The target is a LysR family transcriptional regulator from Streptomycetaceae, possibly a single domain of it.

Target sequence: MQKVSRTKNCLSRLRHLLQLPGHRNLSAAAASLDVKPGTLSHQLRCLETTVKFTLITHTNPLTSTSAGARFLAEAQLLIGLLDEMEPFTGPVPTTPPLDK

Starting nanobody, numbered sequentially along the chain: EVQLVESGGGLVQPGGSLRLSCAASGFNIVYHPVAWFRQAPGKEREGVSGINLVLGSTYYADSVKGRFTISSDNAKNTVYLQMNSLRPEDTAVYYCARDRGFRGDLLNEANYAYWGKGTLVTVSS

Predicted complex (target, then binder):
């Protein structure tokens, strides 16, 4: 199994990937993300090459593929959890740690 | 700070329509499933509709299928519930909620940790 975590800028690429569904096309997604369309297209192709299946169907609007659904769900969970970690990058709290 | 603010509730006649809005802040609706719940007087809160934008998944309670449509405007970080063909039994306080970071049934209240204060919908002649 290939490791996405070892690709260049993997978190940034995952963040861009997760934003693609719902836009009418890659150009609209790129404008929304303030990224060049060629860069976004390259990032998507690199991710799809790494995982060896397509992740996004180029319909209007863009949609997630069924083949990529598990990967996309895991990436969504990862990025969502990372967003919540920002409160933990400050001073160490004195409260007990969260239970499992 | 995660916040969810509902709006668009009101009084409407049976057969009418309303559109509810859930303005989210402190998180991105693309990365977290969002759902609508409702609680009628004297009843338990129940799931109405949920959305996962990455997977393109939408879910509806059987009682609202074909009448309600969940959607979003990702640029405004806002989720909508279009309610058509309203019935008196749709009268309730409607809440939007964000998932707790645990994947499961999109209409199961236990999977949601952040709640708005709700908006009242009254369907009465």
């Amino acid at each position: 199994m290939q490791k996405v975590s070892r690709t260049k800028n993997c978190l940034s690429r995952l963040r861009h990937l997760l934003q693609l569904p719902g836009h009418r096309n890659l150009s609209a997604a790129a404008a929304s993300l303030d990224v060049k369309p060629g860069t976004l297209s390259h990032q998507l192709r690199c991710l799809e090459t790494t995982v060896k299946f397509t992740l996004i169907t180029h319909t209007n609007p863009l949609t997630s593929t069924s083949a990529g659904a598990r990967f996309l769900a895991e990436a969504q969970l990862l990025i969502g959890l990372l967003d919540e970690m920002e409160p933990f990058t400050g001073p160490v709290p004195t409260t007990p740690p969260l239970d499992k | 700070e995660v916040q969810l603010v509902e709006s668009g509730g009101g009084l409407v006649q049976p057969g009418g329509s309303l559109r509810l809005s859930c303005a989210a802040s402190g998180f991105n609706i693309v990365y977290h499933p969002v759902a609508w719940f409702r609680q009628a007087p004297g009843k338990e809160r129940e799931g109405v509709s949920g959305i996962n934008l990455v997977l393109g998944s939408t879910y509806y309670a059987d009682s609202v299928k074909g009448r309600f449509t969940i959607s979003s405007d990702n640029a405004k970080n806002t989720v909508y519930l279009q309610m058509n063909s309203l019935r008196p039994e749709d009268t309730a306080v409607y809440y939007c909620a964000r998932d707790r970071g645990f994947r499961g049934d999109l209409l199961n209240e236990a999977n949601y940790a952040y709640w708005g204060k709700g908006t009242l919908v009254t369907v009465s002649s």

All structures and effects on binding described here are inferred by computation, not observed in experiments.

The first candidate makes Y31F in CDR1 and L55F in CDR2, and scores below the starting design, which remains the template. Binder Tyr31 lies against target Leu18, Ile79 and Asp83 and hydrogen bonds to Gln19. Phe31 loses that bond and Asp83, but keeps the nonpolar contacts and adds packing with Arg15 and Gln19. Phe55 extends the reach of Leu55 from target Ala69 to Leu72 and Ala73. The lost hydrogen bond may be a cost, but new ones form elsewhere, so the contacts do not settle the cause.

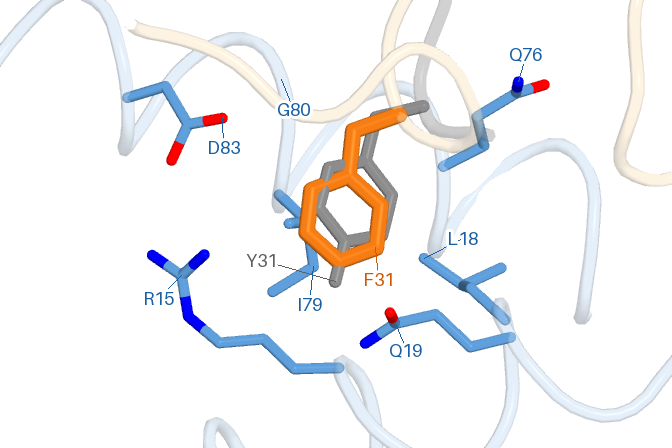
Y31F, with the old side chain in gray, the new one in orange, and target residues including Leu18, Gln19 and Ile79 in blue. The close-ups each come from a single predicted structure, whose polar contacts are dashed; the text counts only contacts that most of the models share.

Pairing Y31F with V54Y comes out far behind in the prediction. In the template, binder Val54 nestles against target Leu18, Leu72 and Gln76, and its backbone hydrogen bonds to Ser64. The candidate cannot be placed reliably, perhaps because a tyrosine ring is too large for that spot.

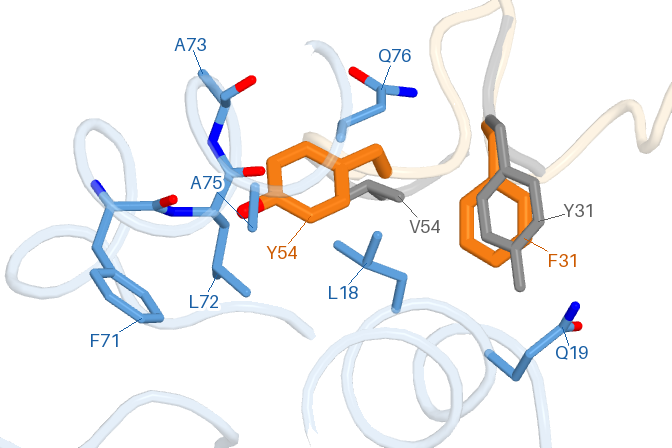
Y31F and V54Y laid onto the template's pose, near target Leu18, Leu72 and Gln76.

H32F, in CDR1, is predicted to be strongly deleterious. Binder His32 rests against the target helix at Gly80, near the acidic Asp83 and Glu84. With phenylalanine the binding mode becomes uncertain, which suggests that this edge suits a smaller, polar ring.

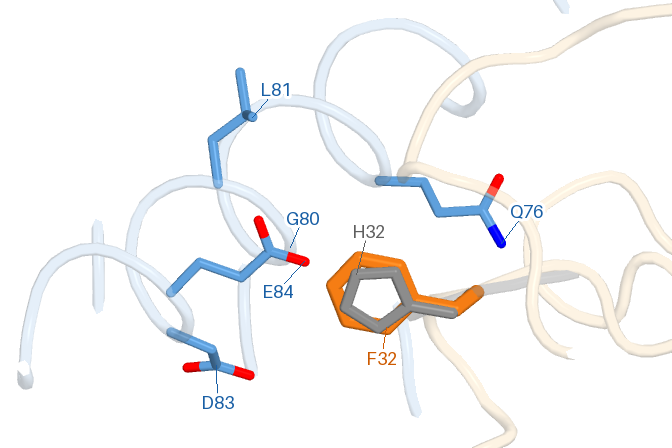
H32F overlaid on the template's pose, beside target Gly80, Asp83 and Glu84.

The CDR2 substitution N52T also scores far below the template. Binder Asn52 hydrogen bonds to target Gln76, and the threonine version has no dependable placement. Threonine is polar too, but its shorter, branched side chain probably cannot reproduce the pairing of the two amides.

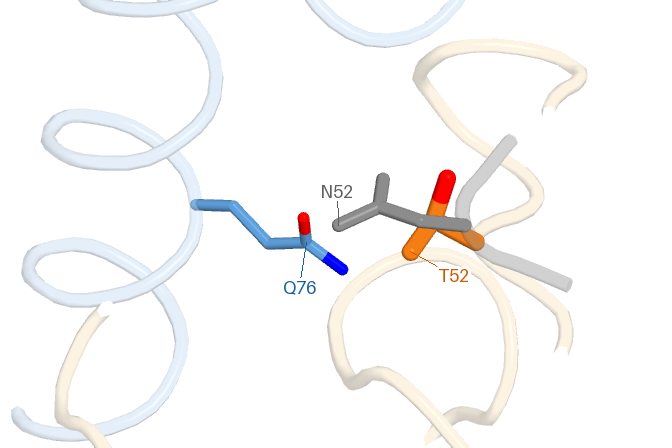
N52T next to target Gln76.

A candidate combining H32Y, G56V, F102P and E109P comes out behind. Of the binder residues replaced, only His32 has a steady contact, with target Gly80. The modelled complex is uncertain, and either the larger ring or the backbone constraints of the prolines in CDR3 could be responsible.

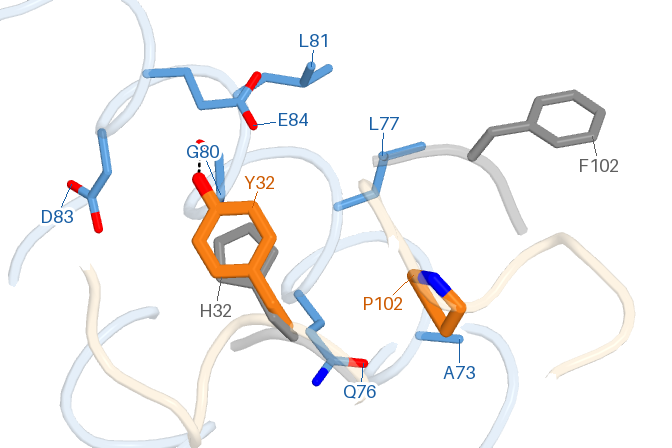
H32Y and F102P, with target Leu77, Gly80 and Asp83.

Y31F together with G56L scores far above the template. The pose shifts, and binder Phe31 again trades the Gln19 hydrogen bond and Asp83 contact for packing among target Arg15, Leu18, Gln19 and Ile79. Where Gly56 had no steady contact, Leu56 reaches the target loop at Pro21 and Gly22. Covering this loop with a nonpolar side chain is a plausible source of the gain, although neither substitution is tested alone. Both are carried into the new template.

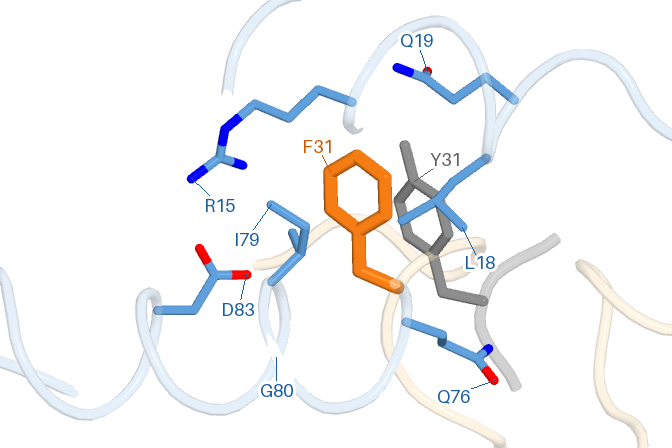
Y31F among target Arg15, Leu18, Gln19 and Ile79.

With F31W, the prediction falls far below the new template. Trp31 keeps the partners of Phe31 and adds target Asp83, but binder Val30 loses its packing against target Gln19, and binder Leu56 loses target Gly22. The larger ring appears to push neighboring parts of the interface apart.

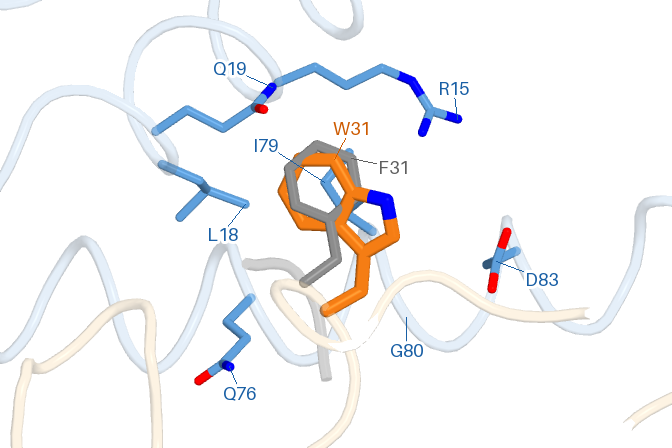
F31W with target Arg15, Leu18, Gln19, Ile79 and Asp83.

L56H is predicted to be highly deleterious. It replaces the binder leucine covering target Pro21 and Gly22 with a flat, polar ring, and no convincing complex emerges. This fits the idea that the loop prefers an aliphatic partner.

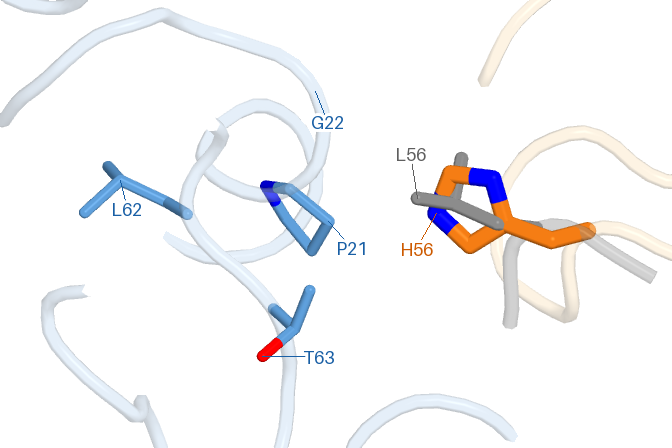
L56H by target Pro21 and Gly22.

Next, N28Y in CDR1 comes out far behind. In the template, binder Asn28 hydrogen bonds to target Gln19. Tyrosine would put its polar group much farther from the backbone and may crowd the site, but the candidate's placement is too uncertain to tell.

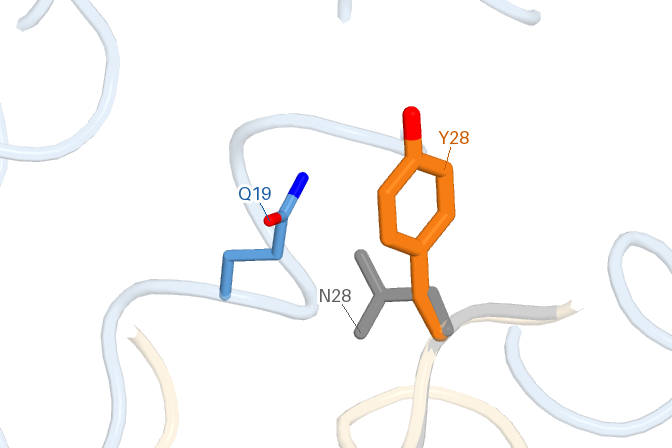
N28Y superimposed on the template's pose, near target Gln19.

G101P, in CDR3, is predicted to be beneficial. Binder Gly101 only grazes target Leu77, whereas Pro101 sits against Gly80, Leu81 and Glu84. Target Gly80 has no side chain, leaving room on the helix for a compact ring, and proline may also stiffen the binder loop. The template now includes Pro101.

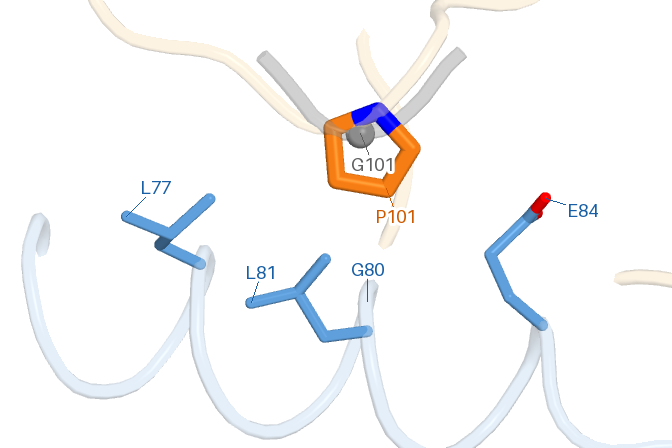
G101P against target Gly80, Leu81 and Glu84.

The set N28D, V30L, P101V and R103K scores far below this template. It disturbs the binder's Pro101 packing, Val30 with its target Gln19 contact and backbone hydrogen bond to Gln76, and Arg103, which here forms a salt bridge with target Glu74 and lies against Leu77. The substitutions look conservative, yet the complex becomes unreliable, and no single one can be blamed.

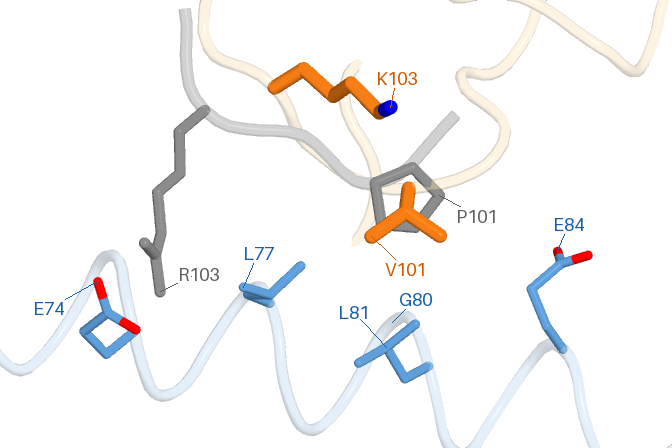
P101V and R103K, with target Glu74, Leu77, Gly80 and Leu81.

Combining N28L with F102I puts the candidate far behind in the prediction. Binder position 28 loses its now marginal contact with target Gln19, while Ile102, like Phe102, only brushes target Leu77. The backbone hydrogen bond to target Gln76 moves from binder Val30 to Phe31. These small differences do not explain so large a drop.

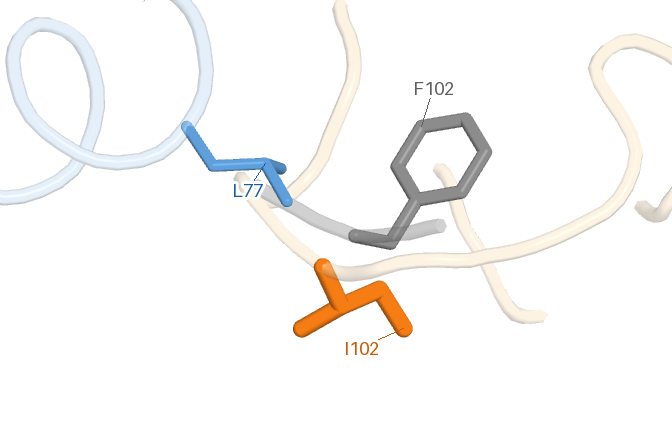
F102I near target Leu77.

F31L, V54F, L55V and P101A together are predicted to be very deleterious, and leave the binding mode unresolved. Binder Phe31, Leu55 (now touching target Ala73) and Pro101 all shrink, while Val54 grows beside target Leu18, Leu72 and Gln76. Every replacement is nonpolar, so shape probably matters as well as hydrophobicity.

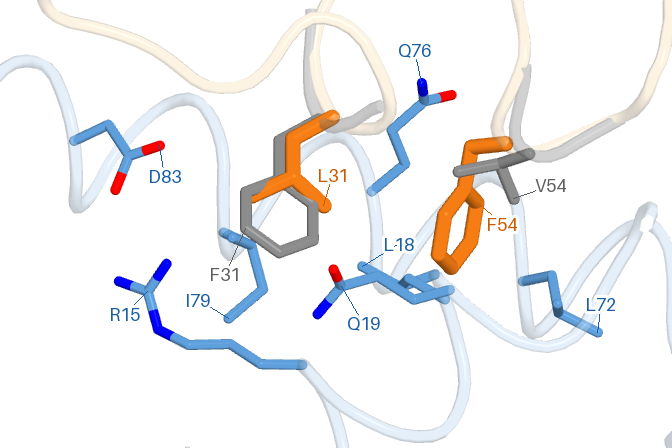
F31L and V54F laid onto the template's pose, around target Leu18, Leu72, Gln76 and Ile79.

Another candidate, with V30Y, F31L, P33L and V54I, also scores far lower. It reshapes the binder surface facing target Leu18, Gln19 and Gln76, the last of which Pro33 only skims. With no trustworthy complex, added bulk cannot be separated from the loss of the Phe31 ring.

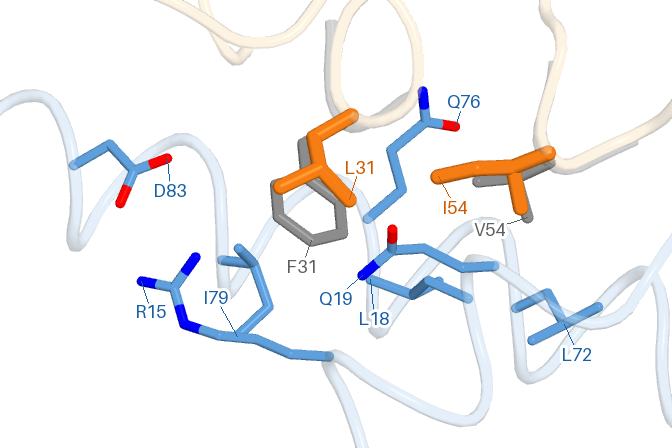
F31L and V54I, with target Leu18, Gln19, Gln76 and Ile79.

The substitutions F31Y, N52K, L56I and R98I come out far behind. Besides restoring the hydroxyl at position 31 and altering the branching at 56, they remove the binder's Asn52 amide, bonded to target Gln76, and its Arg98, which forms a salt bridge with target Glu84. These polar losses could account for the uncertain placement, though neither is isolated here.

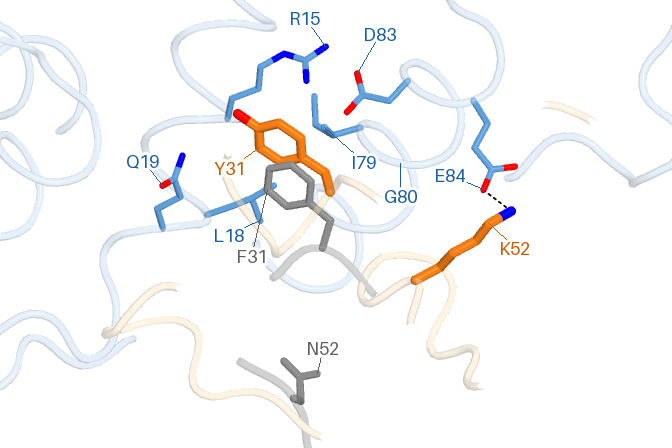
F31Y and N52K, with target Leu18, Gln19 and Ile79.

A candidate carrying L55F, S57E, D99A and F102G scores above the template. Binder Leu55 touches only target Ala73, whereas Phe55 spreads over Ser64, Ala69, Leu72 and Ala73, where small side chains leave room for a ring. Binder positions 57 and 99 have no steady contact before or after, and 102 stays at the fringe of target Leu77. Elsewhere, binder Asn28 regains its bond to target Gln19 and His32 reaches target Asp83, while Val54 loses target Leu72. Phe55 is the most visible change, but it also appeared in the first candidate, which fell behind, so any benefit may depend on the shifted pose or the accompanying substitutions. All four enter the template.

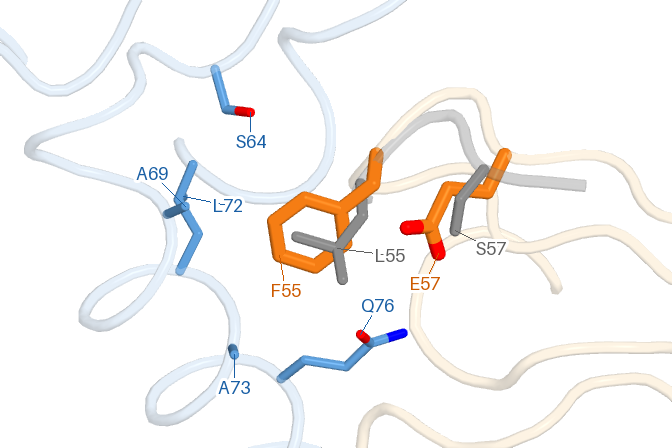
L55F and S57E, with target Ser64, Ala69, Leu72 and Ala73.

N28D, F31G, P101S and Y114F are jointly predicted to be strongly deleterious. The binder loses the Phe31 and Pro101 rings, the neutral Asn28 amide facing target Gln19, and the Tyr114 hydroxyl that hydrogen bonds to target Glu84. No reliable complex results, plausibly because both ends of the interface are weakened at once.

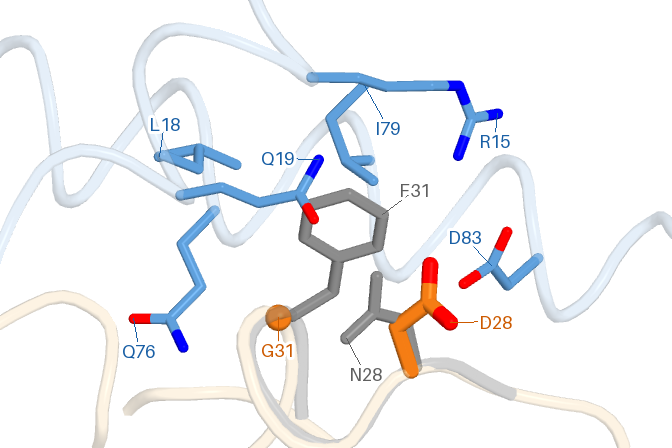
F31G and N28D overlaid on the template's pose, near target Leu18, Gln19 and Ile79.

The best design overall carries Y31F, L55F, G56L, S57E, D99A, G101P and F102G. It scores far above the start, and its interface is predicted with confidence.

Final sequence: EVQLVESGGGLVQPGGSLRLSCAASGFNIVFHPVAWFRQAPGKEREGVSGINLVFLETYYADSVKGRFTISSDNAKNTVYLQMNSLRPEDTAVYYCARARPGRGDLLNEANYAYWGKGTLVTVSS

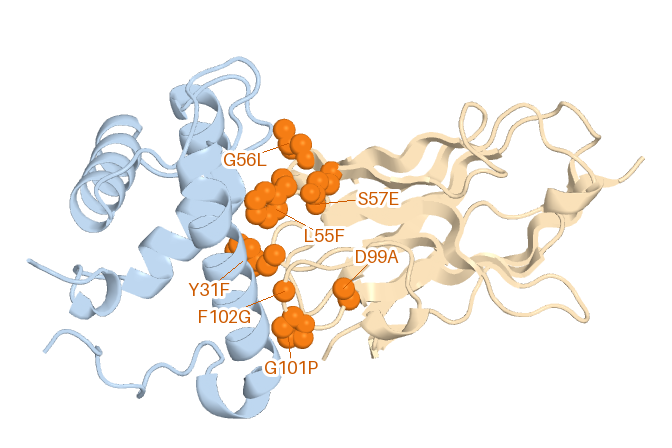
The whole final complex, with the target in pale blue, the binder in pale orange, and side chains that differ from the start as orange spheres.

The predictions favor a binder that matches this target's nonpolar patches with side chains of just the right size. That means phenylalanine at 31 for target Leu18 and Ile79, leucine at 56 for the Pro21 and Gly22 loop, and proline at 101 for Gly80 and Leu81. Binder Val54 stays compact beside target Leu18 and Gln76, and Phe55, in the final context, covers the patch around target Ala69 and Ala73.

Around this packing, they favor polar partners: binder Asn28 for target Gln19, Asn52 for Gln76, His32 for Asp83, and Arg98 and Tyr114 for Glu84. The clearest things to avoid in the binder are tyrosine at 28, tryptophan at 31, phenylalanine at 32, threonine at 52 and histidine at 56, each predicted to be strongly deleterious on its own. Larger residues at 54 also fare poorly, although they are only tried alongside other substitutions.